Substitutions in a nanobody against an AbrB/MazE/SpoVT family protein

The target is an AbrB/MazE/SpoVT family DNA-binding domain-containing protein from the Bacteroidota/Chlorobiota group.

Target sequence: MATRKRKGMWIKNSSTKPVAIEMATRKVSLSPGQKLLISAEEVRDTTLRANLQVRAISIVRPSSDEEEEALQRYLAGDGPEVAAPEEDVPDPEEL

Starting nanobody, numbered sequentially along the chain: EVQLVESGGGVVQPGGSLRLSCAASGFTFSDYDMYWYRQAAGIERELIAAITTDGSTNYVDSVKGRFTISRDNSENTMYLQMNSLRAEDTGLYYCARGIPVYQDGGIVPVILSWGQGTLVTVSS

This is the structural model for those sequences.
Amino acid sequence: MATRKRKGMWIKNSSTKPVAIEMATRKVSLSPGQKLLISAEEVRDTTLRANLQVRAISIVRPSSDEEEEALQRYLAGDGPEVAAPEEDVPDPEEL
Amino acid sequence: EVQLVESGGGVVQPGGSLRLSCAASGFTFSDYDMYWYRQAAGIERELIAAITTDGSTNYVDSVKGRFTISRDNSENTMYLQMNSLRAEDTGLYYCARGIPVYQDGGIVPVILSWGQGTLVTVSS
């Protein structure tokens, strides 16, 4: 329902081999022990869920609102190199 | 409140060394990959070094072999040891907290928090 908001999550490759996950939003590859933030939308991805079910990946913790917002801005195409809140970081060009 | 506070910048001659520190608070430091960026006048801020939660490091070619990134999770502090400094290393050095994002062709950090920067000037 519209009143409950899904949260993203941090996952980890808990296996000893590289794990590739082809989600609808993006393709990812995790080395053993490597962690990745999964968006709230991606949590429902059937390929991701299959990897959770067979324990190739495991959940580390839920995302924070800050982490989710940053990931969503990146996935929407705001730029891959830098994401910063305008209030917390001086504009480098104004130095 | 997340805070990243850089220190250790200053004026140094070419060939000299500096050690930068980044003191972190307001978050679980050991949960995040950490980064050093620098910005020279008139140029966009560029990533120069990264250190993962497990201590793995990566550097851009221009600093490889001269700069060493490290972290001390018990002190919530990241460091950048800069040796063999050159005039082109002059700039504002930023500490950053980020998350890795995988995309076609590699890993790209998404930055959540920036420090205020510490100025490094390399002049003869």

All structures and effects on binding described here are computational predictions, not measurements.

1. The first mutant carries V101I and Y102N in CDR3. V101 rests against target Y74, while Y102 covers target V28, L30, Q34 and L36 and hydrogen-bonds to Q34. Predicted association is strongly favored over the start, making this the running best. In a shifted pose, I101 keeps target Y74 and adds a backbone hydrogen bond to R26, while N102 touches target V28 and bonds to the S29 backbone. A compact amide may suit this strand better than a ring, although neither substitution is tested alone.

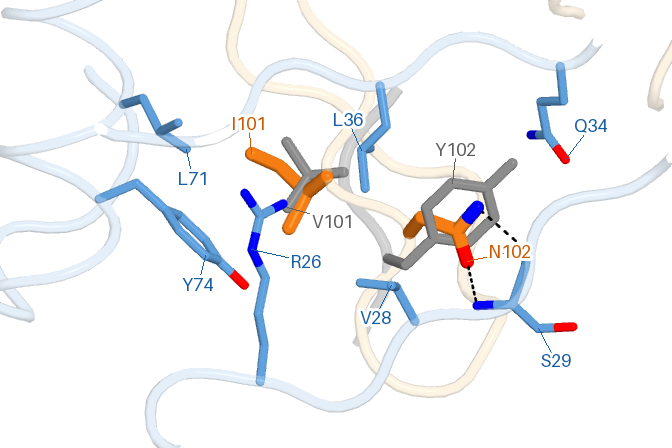
Y102N and V101I are shown with old side chains in gray, new ones in orange, and target residues, including R26, V28, S29 and Y74, in blue. These views use one predicted model apiece and draw its polar contacts as dashes; the text counts only contacts that most of the models share.

2. I99V, N102T and L112Y alter contacts with target L37 and E67, V28 and S29, and E66, respectively. After these substitutions, the binder is predicted to bind far more loosely. No reliable pose emerges, but the shorter valine and threonine may fail to reach their partners.

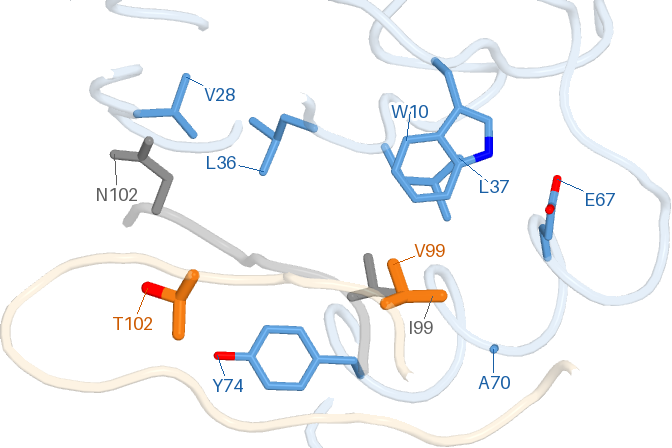
N102T and I99V are shown with target V28, L36, L37 and E67.

3. Y32F, R97I, I99G and N102F replace a hydrogen bond partner of target E67, a salt bridge partner of E66, and the residues against target L37 and V28. The mutant is expected to bind much more weakly than the running best. Its placement is uncertain, though losing three polar groups and a hydrophobic side chain is plausibly costly.

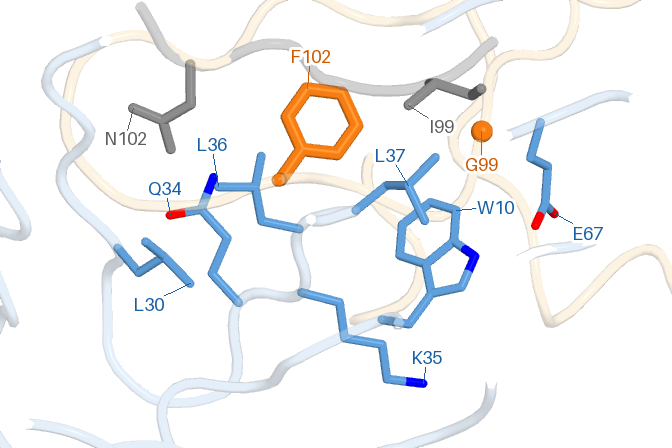
N102F and I99G are overlaid on the earlier pose near target Q34, L36 and L37.

4. Consider N102S with G106T. N102 meets target V28 and S29, whereas G106 has no stable partner. The pair hurts predicted binding. S102 touches target V28 and L36 and makes a backbone hydrogen bond to R26, but the S29 bond disappears, as do the contacts of binder I101 and Q103 with target R26. Serine may be too short to stand in for asparagine.

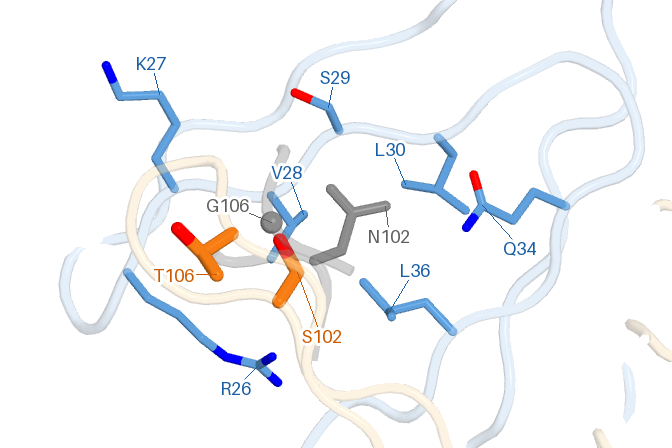
N102S and G106T appear with target R26, V28, S29 and L36.

5. I99V, P100A, I101L and N102T change consecutive CDR3 residues whose target partners include L37, W10, Y74 and V28, respectively. Predicted affinity is far lower than for the running best. The complex cannot be modelled with confidence; even modest changes of shape may add up along this closely fitted segment.

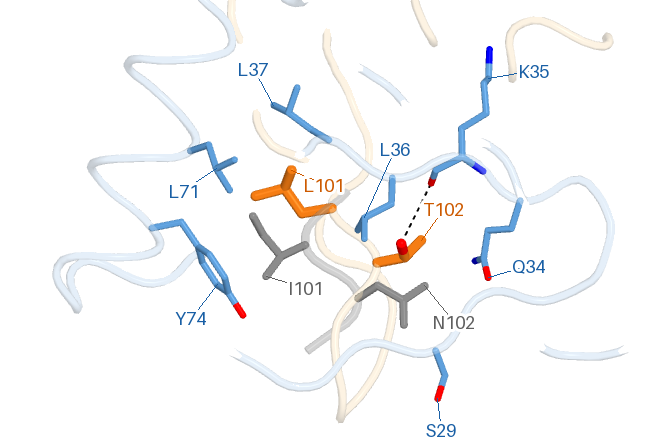
N102T and I101L appear with target S29, L36, L71 and Y74.

6. D31G, P100L and S113G affect a CDR1 salt bridge to target R61, a proline against target W10 and L36, and a glancing contact with target E66. Computed binding is, tentatively, much reduced. Without a dependable pose, the lost charge and lost proline rigidity are only candidate causes.

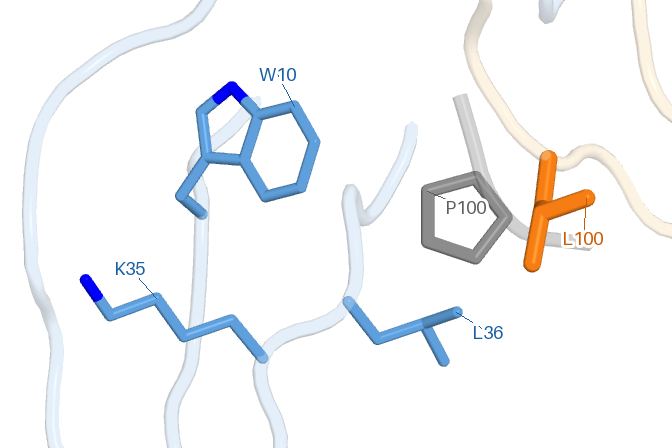
P100L is overlaid on the earlier pose beside target W10, K35 and L36.

7. This mutant combines D54S, I99D, I101W and L112R. D54 grazes target G33, I99 meets target L37 and E67, I101 target R26 and Y74, and L112 target E66. Predicted association is strongly disfavored relative to the running best. The geometry is unresolved, but aspartate at 99 would probably sit poorly between a leucine and a glutamate.

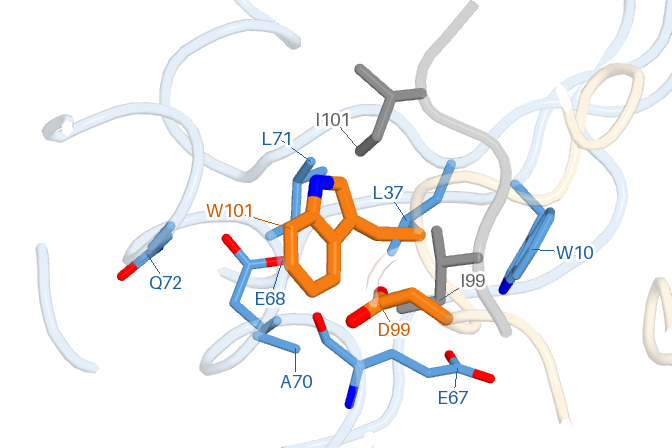
I101W and I99D are superposed on the earlier pose near target L37, E67 and L71.

8. D31G, Y32R and I101Y replace the partners of target R61, E67, and R26 and Y74, respectively. After these changes, the modelled binder likely binds much more loosely. The pose shifts, and Y101 contacts target R26, L71, Y74 and L75. R32 forms a salt bridge with target E67 but lies near R61, which binder G31 cannot engage, and binder D104 loses its backbone pairing with target K27. Repulsion and lost bonds may outweigh the added packing.

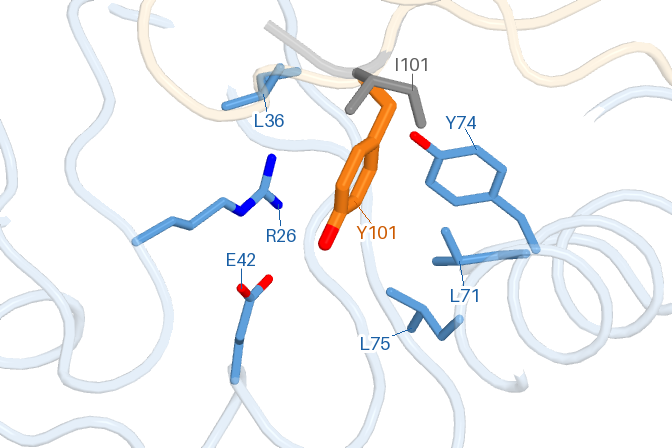
I101Y is shown among target R26, L71, Y74 and L75.

9. The substitutions are T53I, R97Y, P109L and L112Y. T53 and P109 brush target K35 and P80, while R97 and L112 both meet target E66. The mutant is expected to show far weaker binding than the running best. No trustworthy pose is available, though removing the R97 salt bridge could contribute.

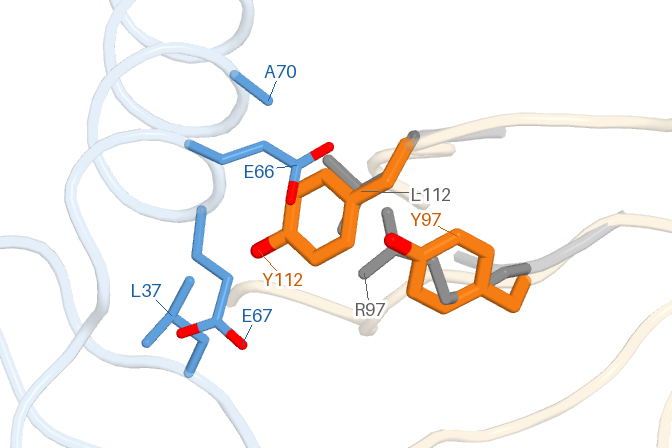
L112Y and R97Y are superposed on the earlier pose near target E66, E67 and A70.

10. Consider Y35L, T53S and I107L, one in each CDR. Of the old residues, only T53 reaches the target, lightly, at K35. The combination helps predicted binding and becomes the running best. S53 skims target Q34 and K35, and neither leucine makes a lasting contact. The pose shifts, bringing binder D31 and Y32 against target W10 and giving D31 a second salt bridge, to target K35, while I101 loses its bond to target R26. The benefit therefore appears indirect.

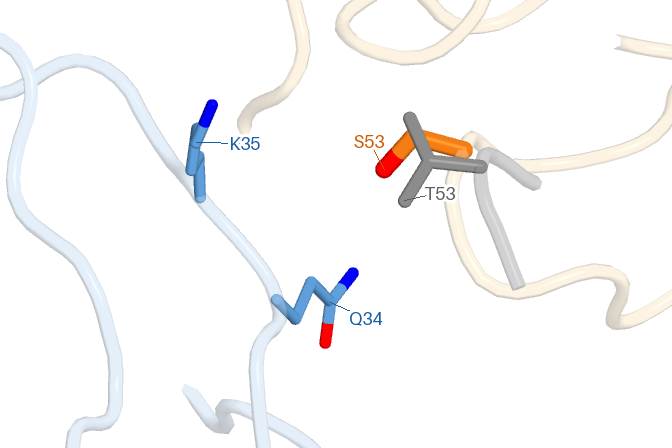
T53S is shown beside target Q34 and K35, with the earlier binder overlaid on the mutant's pose.

11. D31E, I101V, D104E and G105L come together. D31 engages target W10, K35 and R61, I101 lies against target L71 and Y74, D104 pairs backbones with target K27, and G105 grazes target S29. Predicted affinity is much lower than for the running best. E31 and V101 retain those partners in a shifted pose, but E104 and L105 make no stable contact. Detachment from the target strand at K27 may explain the loss.

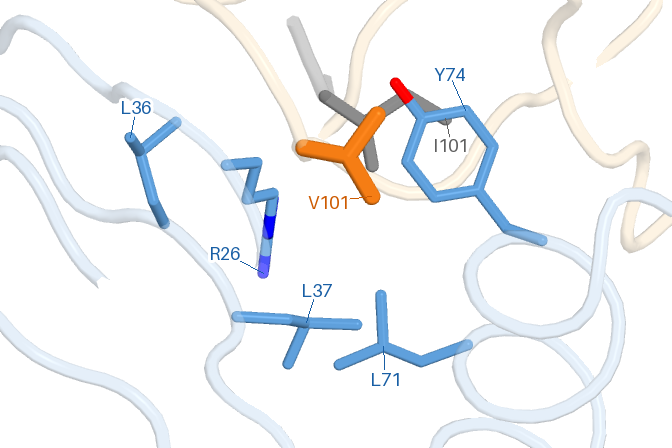
I101V appears with target R26, L71 and Y74.

12. Y32L and S53N replace a tyrosine that touches target W10 and hydrogen-bonds to E67, and a serine that skims target Q34 and K35. Modelled binding is, provisionally, greatly reduced. N53 gains a bond to the target K35 backbone, but L32 keeps only target W10. Binder I99 loses target A70 and L71, and P100 its backbone pairing with target L37, suggesting that the tyrosine may help seat CDR3.

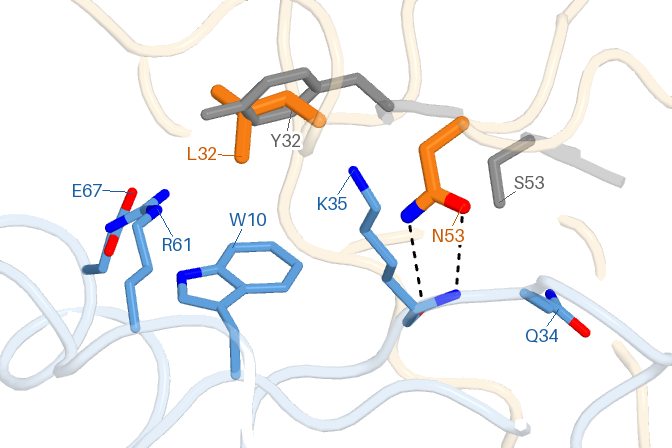
Y32L and S53N appear with target W10, K35 and E67.

13. D31Q, I101W and L112K alter the salt bridges to target K35 and R61, the packing against target L71 and Y74, and the contact with target E66 and E67. Computed association is heavily disfavored relative to the running best. The pose is uncertain, but glutamine cannot form salt bridges and tryptophan may be too bulky.

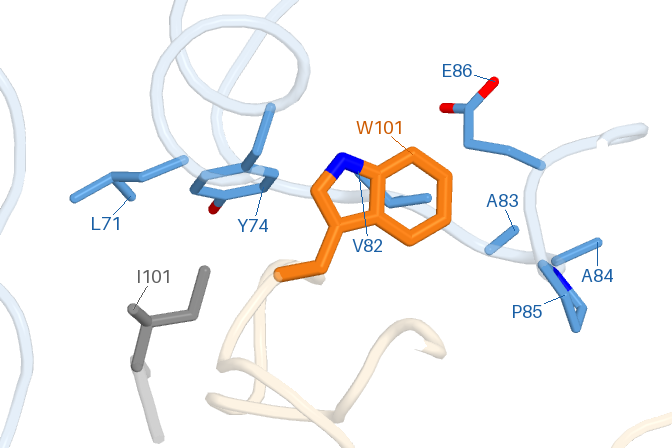
I101W is overlaid on the earlier pose near target L71, Y74 and A84.

14. I99V, N102S, Q103F and D104G affect an isoleucine against target L37, E67, A70 and L71, and three residues running along target R26 to S29. After these substitutions, the binder is predicted to hold far more loosely. In the altered pose, V99 keeps only target L37, S102 only target V28, and F103 and G104 have no consistent partners. The loop seems to lose its grip on helix and strand together.

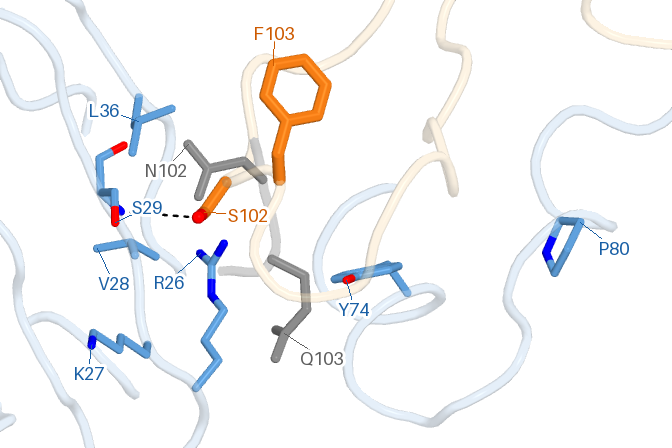
N102S and Q103F are shown with target R26, K27, V28 and S29.

15. The substitutions are D31E, Q103N, I111V and L112I. D31 meets target W10, K35 and R61, Q103 target R26, and L112 target E66 and E67, while I111 grazes target R73. The mutant is expected to bind more strongly than the running best and replaces it. E31 keeps its contacts and adds packing against target K35, N103 hydrogen-bonds to target Y74, and binder D104 gains a salt bridge to target K27. V111 and I112 touch only lightly, so the added contacts together are the likely benefit.

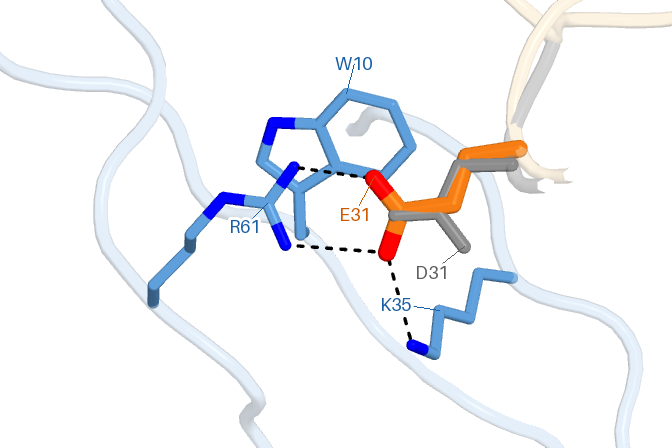
D31E is shown with target W10, K35 and R61.

16. Consider E31W with G105H. E31 lies against target W10 and pairs with K35 and R61, while G105 brushes target S29. The changes greatly harm predicted binding. W31 contacts target W10, K35, V60 and R61 without salt bridges, H105 finds no steady partner, and binder E44 approaches the like-charged target E86. Broader packing apparently does not make up for lost charge pairing.

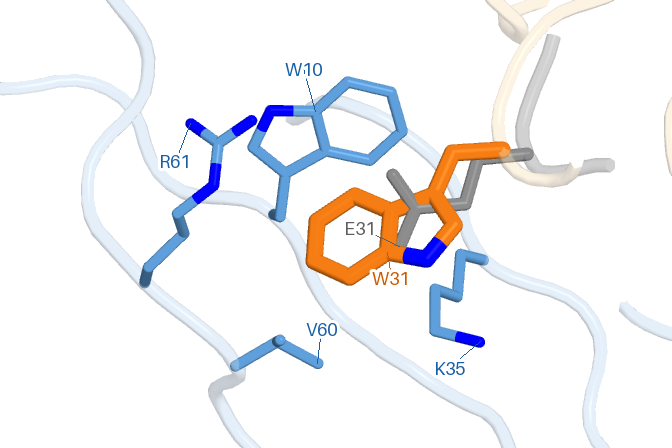
E31W is shown with target W10, K35, V60 and R61.

17. E31N, I99V, I101L and D104G replace two acids paired with target K35, R61 and K27, and two isoleucines sharing target L37 and L71. Computed affinity falls far below that of the running best. No credible pose results, and the removal of three salt bridges is a plausible cause.

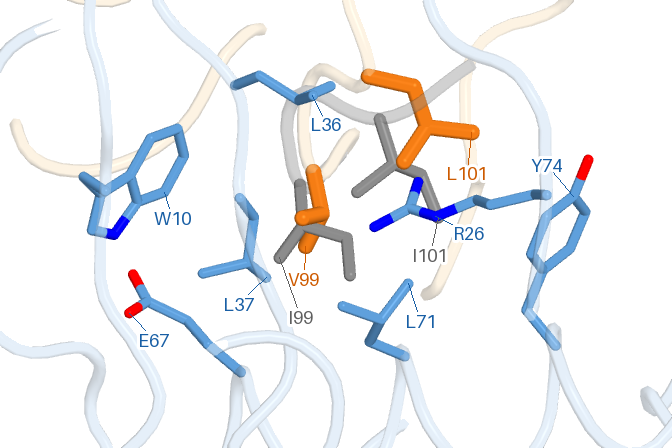
I101L and I99V appear with target L37, E67, L71 and Y74.

18. N102L and D104W replace polar residues that hydrogen-bond along target R26 to S29. Predicted binding is, tentatively, sharply reduced. The new contacts cannot be assigned, but these hydrophobic side chains could not reproduce the bond to target S29 or the salt bridge to K27.

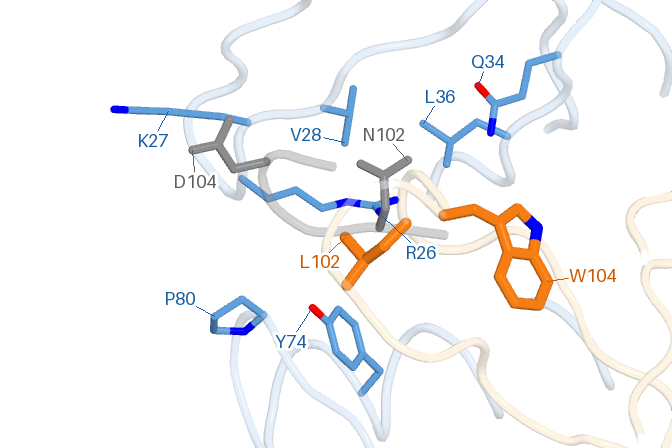
N102L and D104W appear with target R26, K27 and V28.

The best design overall is mutant 15, which is predicted to bind far better than the start. It accumulates D31E, Y35L, T53S, V101I, Y102N, Q103N, I107L, I111V and L112I.

Final sequence: EVQLVESGGGVVQPGGSLRLSCAASGFTFSEYDMLWYRQAAGIERELIAAITSDGSTNYVDSVKGRFTISRDNSENTMYLQMNSLRAEDTGLYYCARGIPINNDGGLVPVVISWGQGTLVTVSS

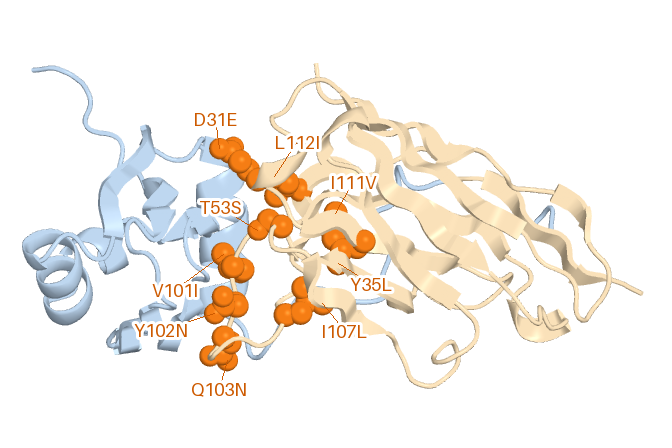
The final complex is shown with the target in pale blue, the binder in pale orange, and side chains that differ from the start as orange spheres.

Because every mutant carries several substitutions, preferences at single positions remain inferences. The predictions favor a CDR3 with a hydrophobic core of I99, P100 and I101, fitted against target W10, L36, L37 and the helix from E67 to Y74, with binder V108 and V110 also covering target Y74. Beside this core they favor short polar side chains: N102 for the target S29 backbone, N103 for target Y74 and D104 for target K27. In CDR1 they favor an acid at 31, facing target K35 and R61, and tyrosine at 32, reaching target W10 and E67. In CDR2, D54 adds a hydrogen bond to target S31.

The predictions disfavor combinations that remove the charge at binder position 31 or 97, shrink I99, put an aromatic ring at 101 or 102, or replace Y32, P100 or D104. Added bulk appears to be a poor exchange for salt bridges and backbone hydrogen bonds on this target.